# Minibinder variants against a Schlafen AlbA-2 domain protein

An isoleucine on one of the target's strands stood out in this site, contacted by side chains from two binder helices at once. The target was a Schlafen AlbA-2 domain-containing protein from Cytophagales, and the binder was a helical minibinder of 93 residues. All structures and outcomes here were computed, and none was checked by experiment.

Target sequence: MISIKKDKDYVKELLKSEEGLHLDFKQSITNQFKISKPMAAFANTSGGRLIIGVSDKKKVVGIDYEEEMFMIEEANRKYITPPIRLNFEVYEIEYIEDDQLNDPLFILIVNIPESSSKPHMIIGDKNHNTLYYRIGDKSLPSNRPDSHGLTPPQRNS

Starting binder: HLSLEEDEEAQLIFHEMFRLLMKRLNGENVTPQIILDRFQIESIEAALAYFEEALEELEAELAEAEEPSEGTIEAIEELRSFVSFTREVLASQ

That isoleucine, target I135, met binder helices 1 and 4. Every swap below was in the binder, and each mutant was built from and compared with the running best, initially the starting design.

## The rim of the site

The first mutant was A46I+L58W, on helix 3, where A46 lay against target P152 and P153 and L58 against target K138. Predicted binding was far weaker. No reliable bound arrangement emerged, perhaps because one or both larger side chains lacked room.

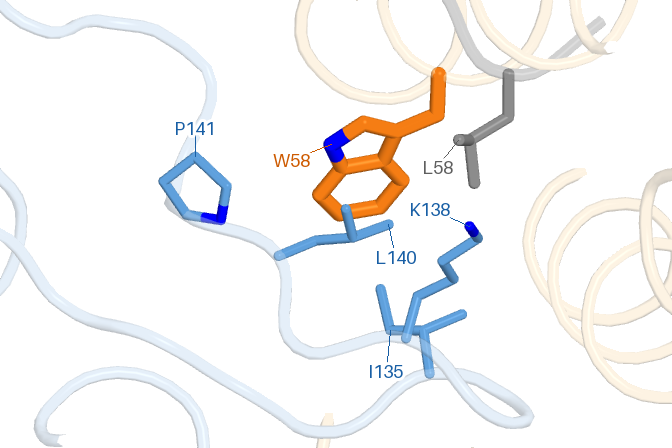
L58W near target I135, K138, L140 and P141, with the old side chain gray, the new one orange and target residues blue. Throughout, dashed lines are the polar contacts of just the one model drawn; the text counts only contacts that most of the models share.

M22I replaced a helix 1 methionine that touched target L21. The modelled interaction stayed about the same, and the swap was not kept. The isoleucine found no steady partner and binder A10 lost contact with target P152, suggesting that neither original contact contributed much.

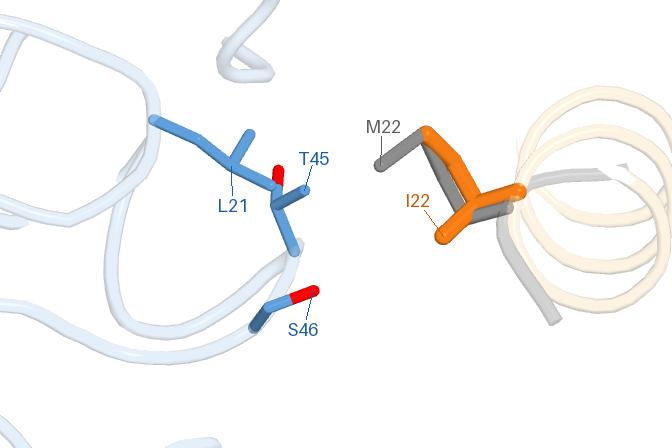
M22I beside target L21, T45 and S46.

In L4E+Q40S, the original leucine rested on target H128 and the glutamine on target R155. There was no clear predicted gain or loss, so the starting design stood. Binder E4 still reached target H128, S40 made no lasting contact, and binder E78 lost its hydrogen bond to the target G136 backbone. The glutamine's contact appeared dispensable.

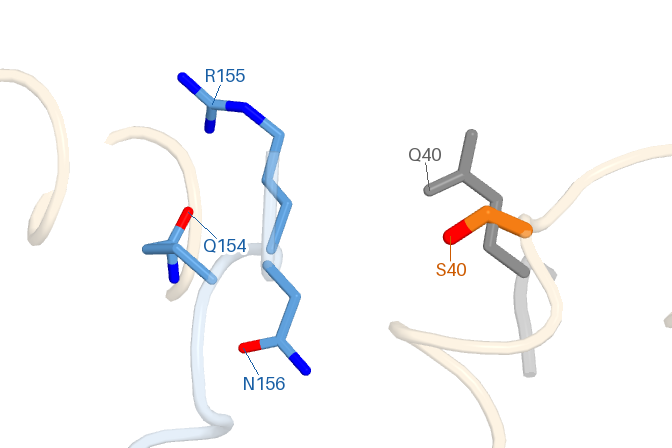
Q40S with target Q154, R155 and N156.

## Around target I135 and the proline pair

E70H+G71H altered the start of helix 4. E70 sat near the like-charged target E18, and G71 shared a backbone hydrogen bond with target D137. The result was a predicted loss, with the binder's placement left uncertain. A histidine may have crowded the close approach that glycine allowed, though neither swap was tested alone.

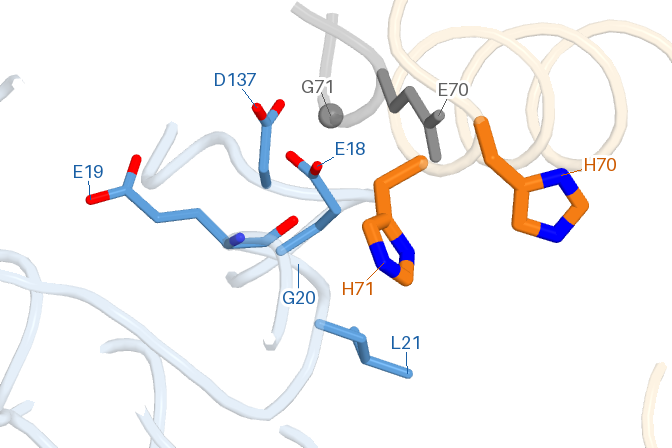
E70H+G71H near target E18, L21 and D137.

A10I+F18M changed two helix 1 residues: A10, which touched target P152, and F18, which lay on target Y133 and I135. The modelled interaction got much weaker, and no dependable complex was obtained. Losing the aromatic ring, adding bulk at position 10, or both could have been responsible.

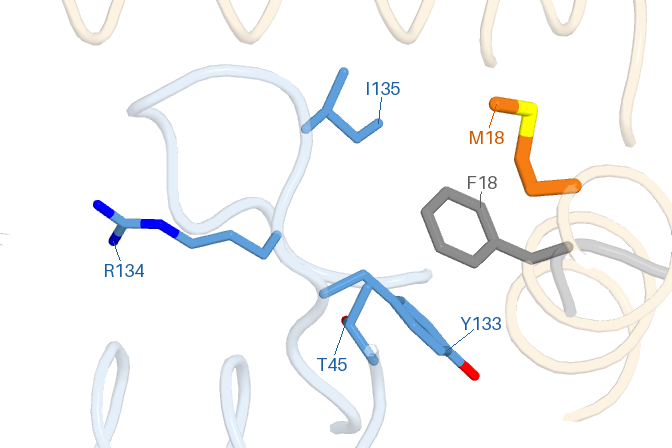
F18M overlaid on the earlier design's pose, with target T45, Y133 and I135.

S43L+E70A replaced a serine that grazed target P153 and the glutamate near target E18. Predicted binding was weaker, and the binder had no well-defined position. Any relief of charge repulsion was apparently outweighed by other effects of the pair.

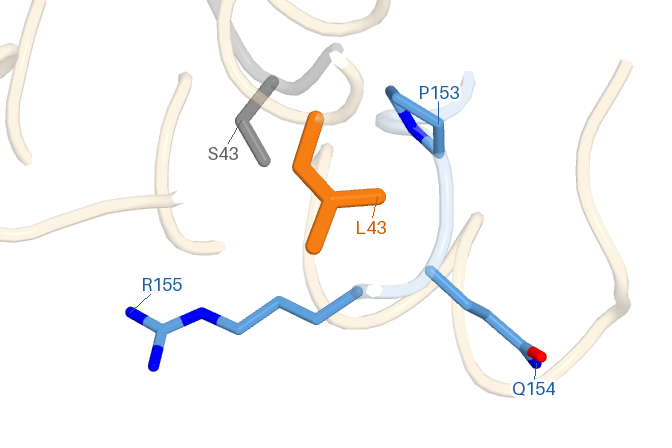
S43L overlaid on the earlier design's pose, beside target P153, Q154 and R155.

A75L enlarged a helix 4 alanine that sat directly on target I135. This single swap brought a large predicted loss. The complex could not be modelled with confidence, probably because leucine did not fit where the helix lay so close to the target.

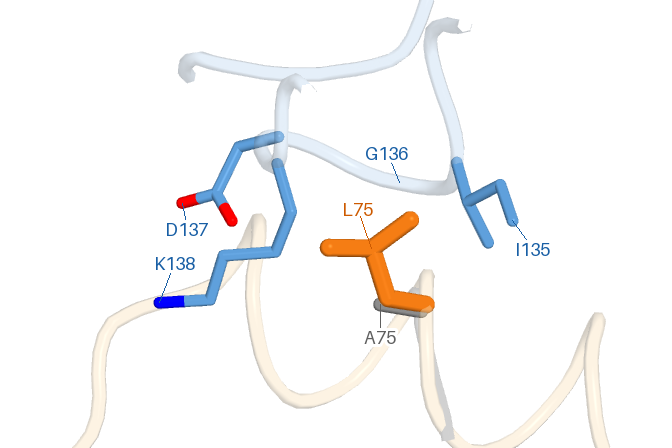
A75L overlaid on the earlier design's pose, with target I135 through K138.

In A10V+S69K, the alanine had contacted target P152 and the loop serine had hydrogen-bonded to target D137. Predicted binding was far stronger, and this mutant became the running best. V10 covered both target P152 and P153, while K69 only brushed target D137. Along helix 1, Q11 added packing with target S142, H15 a hydrogen bond to the target N44 backbone, and F18 a contact with target T45. Valine plausibly suited the nonpolar proline rings, but the gain could not be assigned to either swap alone.

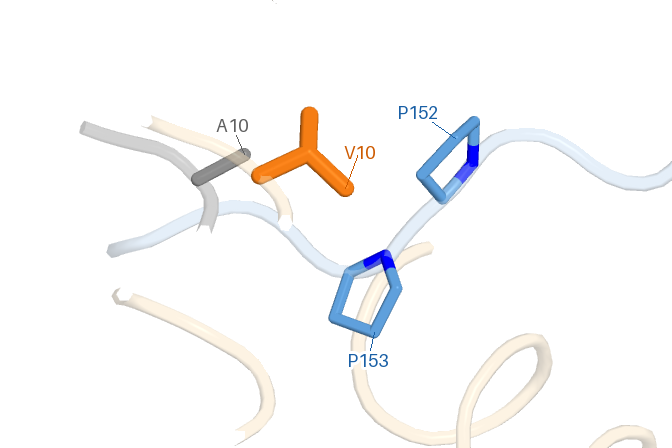
A10V against target P152 and P153.

## The target's C-terminal loop and the helix 4 contacts

I13G+S43T removed an isoleucine side chain lying on target P153 and R155 and altered the serine at the edge of target P153. A large predicted loss followed. Neither new residue held a steady contact. Binder H15 gained packing with target P119 but lost its bond to target N44, and binder D7 lost its bond to target H128. Glycine probably cost both nonpolar surface and helix stability, although the threonine may have contributed.

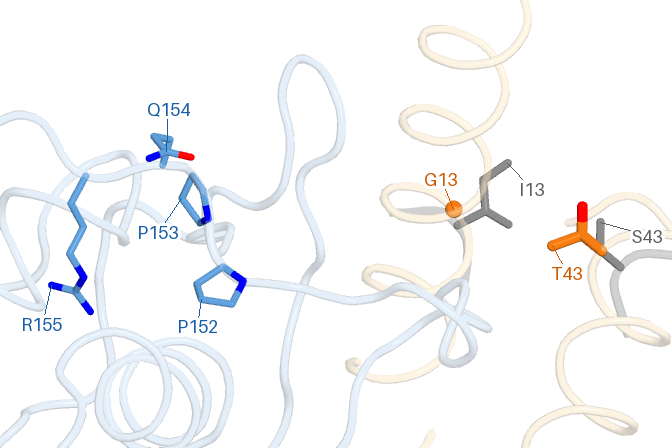
I13G+S43T with target P152 through R155.

I13E+F82V put a charge in place of the same isoleucine and shortened a phenylalanine that touched target I135. The modelled interaction became far weaker, with no trustworthy binding geometry. Both swaps reduced nonpolar surface at the interface, so either might have done the damage.

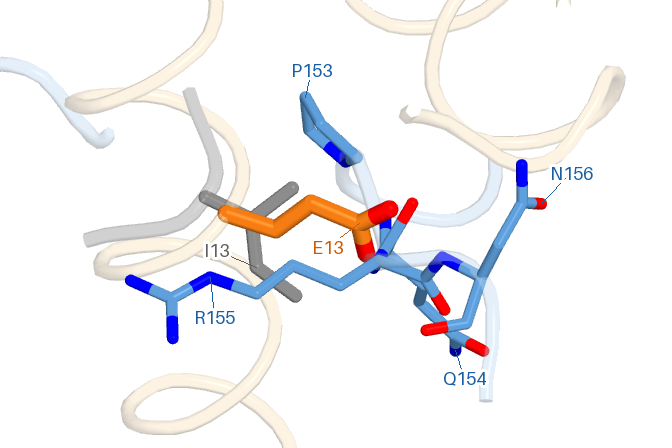
I13E overlaid on the earlier design's pose, near target P153 through N156.

S43N+E78M changed the serine beside target P153 along with E78, which leaned on target I135 and hydrogen-bonded to the target G136 backbone. Predicted binding was much weaker. The binder could not be placed reliably, leaving no contacts to explain the result.

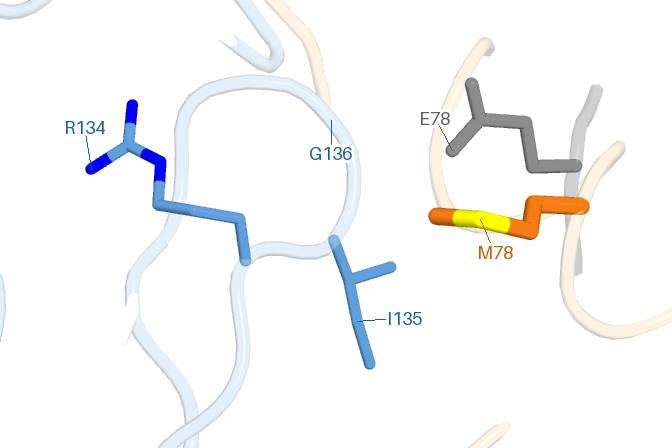
E78M beside target R134, I135 and G136.

E70A alone removed the glutamate that lay against target E18 despite their shared charge. It gave a predicted loss. The alanine still touched target E18, but far away, binder D7 lost its bond to target H128 and binder E8 its contact with target N129. The local contacts did not explain this outcome.

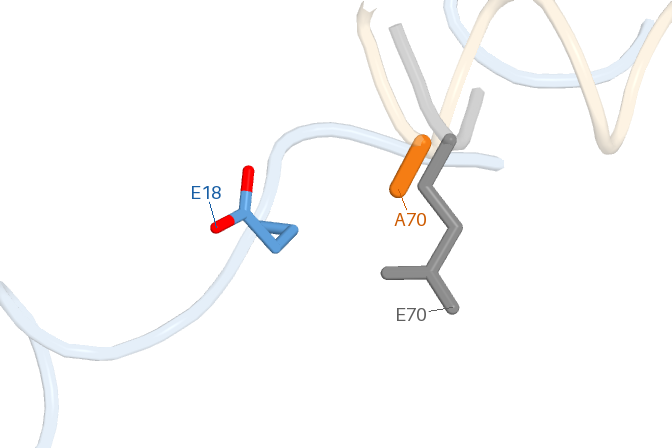
E70A next to target E18.

## The binder's N-terminal end

L4V shortened the leucine resting on target H128. The modelled interaction got stronger, and the swap joined A10V+S69K in the running best. Valine kept the same contact, while binder Q40 gained a backbone hydrogen bond with target Q154. A compact nonpolar side chain apparently sufficed here, though its link to that distant bond was unclear.

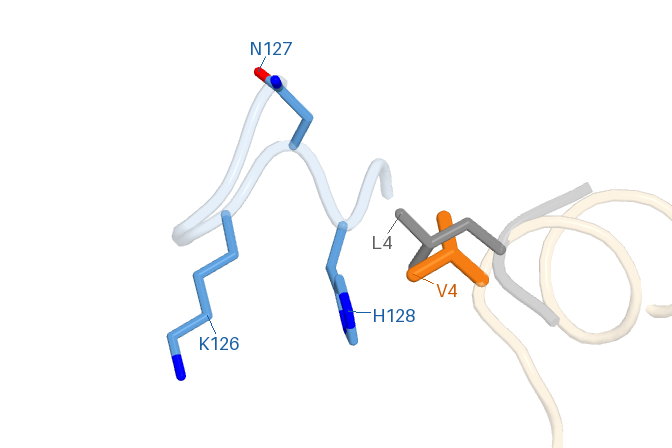
L4V with target K126, N127 and H128.

L2I+D37L replaced a leucine that skimmed target L150 and P152 and a helix 2 aspartate whose backbone bonded to target N156. The predicted loss was large, and no convincing complex formed. Neither old side chain had much direct contact, so an effect on the binder's own shape was one possibility.

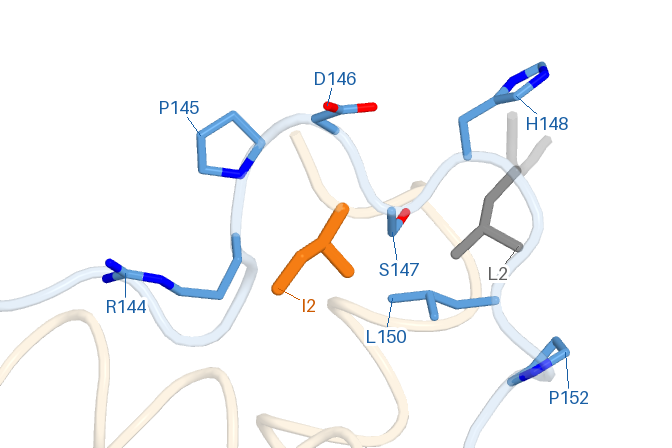
L2I overlaid on the earlier design's pose, near target R144, L150 and P152.

## The central strands and neighbouring loops

E78M, now alone, replaced the glutamate that contacted target I135 and the G136 backbone. Predicted binding was essentially unchanged, and the swap was set aside. Methionine gave up the hydrogen bond but spanned target L21 and I135, plausibly an even trade. This cast suspicion on the asparagine in S43N+E78M, although that mutant had lacked L4V.

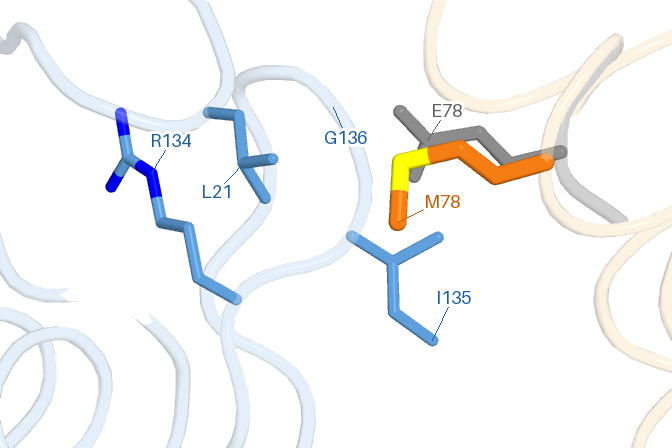
E78M with target L21, R134, I135 and G136.

E16Y+Y50W changed two arginine partners. E16 formed a salt bridge with target R155, while Y50 lay against target Y133 and R144 and hydrogen-bonded to target Y133 and the P141 backbone. The modelled interaction got far weaker. Y16 had no stable contact, and W50 touched target S142, R144 and L150 without either hydrogen bond. The lost polar interactions were a likely cause, with each swap's share unknown.

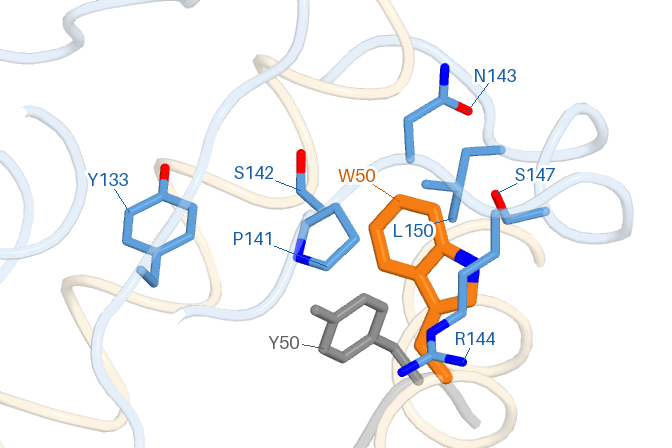
Y50W among target Y133, P141, S142, R144 and L150.

E70A+E78M replaced two helix 4 glutamates together, one touching target E18 and the other target I135 and G136. The pair produced a predicted gain and was kept. A70 stayed on target E18, and M78 again spanned target L21 and I135. Binder Q11 exchanged packing for a hydrogen bond at target S142, binder H15 traded packing with target N44 for K118 and P119, and binder M22 left target L21. E70A alone had lost ground before L4V was present, and E78M alone had been neutral, so the benefit seemed to depend on context in a way the contacts did not settle.

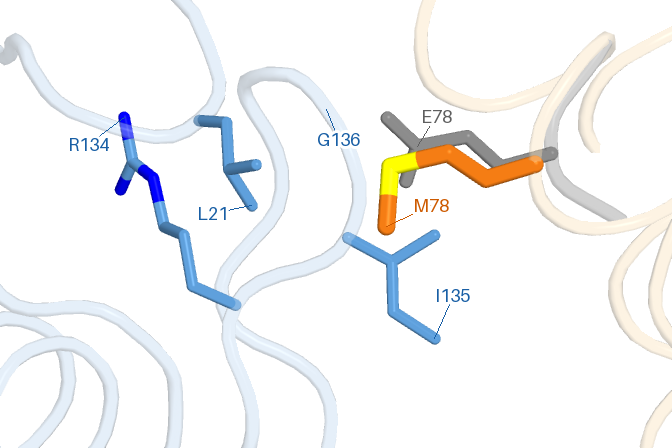
E78M near target L21, I135 and G136.

## The interface as a whole

The best design overall carried L4V+A10V+S69K+E70A+E78M. Its predicted binding was far stronger than the starting design's, and its interface was modelled with confidence.

Final binder: HLSVEEDEEVQLIFHEMFRLLMKRLNGENVTPQIILDRFQIESIEAALAYFEEALEELEAELAEAEEPKAGTIEAIEMLRSFVSFTREVLASQ

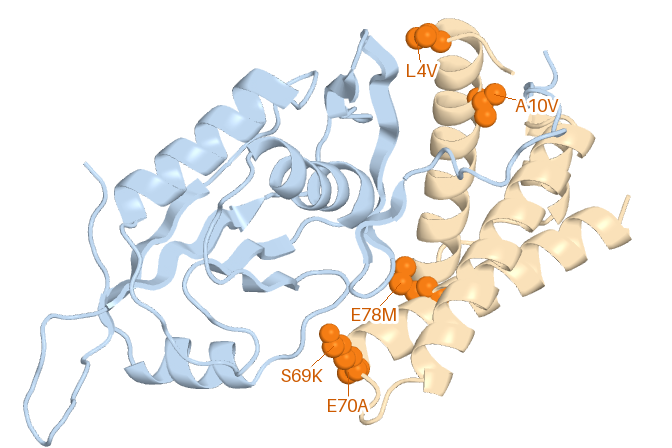
The final complex, with the target pale blue, the binder pale orange and side chains that differ from the start as orange spheres.

The predictions favored a nonpolar cover for target I135, made of binder F18, A75, M78 and L79, with position 75 kept small. At target P152 and P153 they favored branched nonpolar residues, binder V10 and I13, and at target H128 a valine in binder position 4. Polar contacts surrounded these patches: binder Q11, H15 and Y50 hydrogen-bonded to the target's strands, binder G71 and T72 held target D137, and binder E53, E57 and E61 formed salt bridges with target R144 or K138. Several of these were never varied, so their importance rested on the modelled structure alone.

The clearest thing to avoid was bulk at binder position 75. Paired swaps also argued, less directly, against stripping I13, F18 or F82, enlarging S43, A46, L58 or G71, and replacing E16 or Y50. The predictions favored alanine at binder position 70 only in the design that also carried M78 and V4.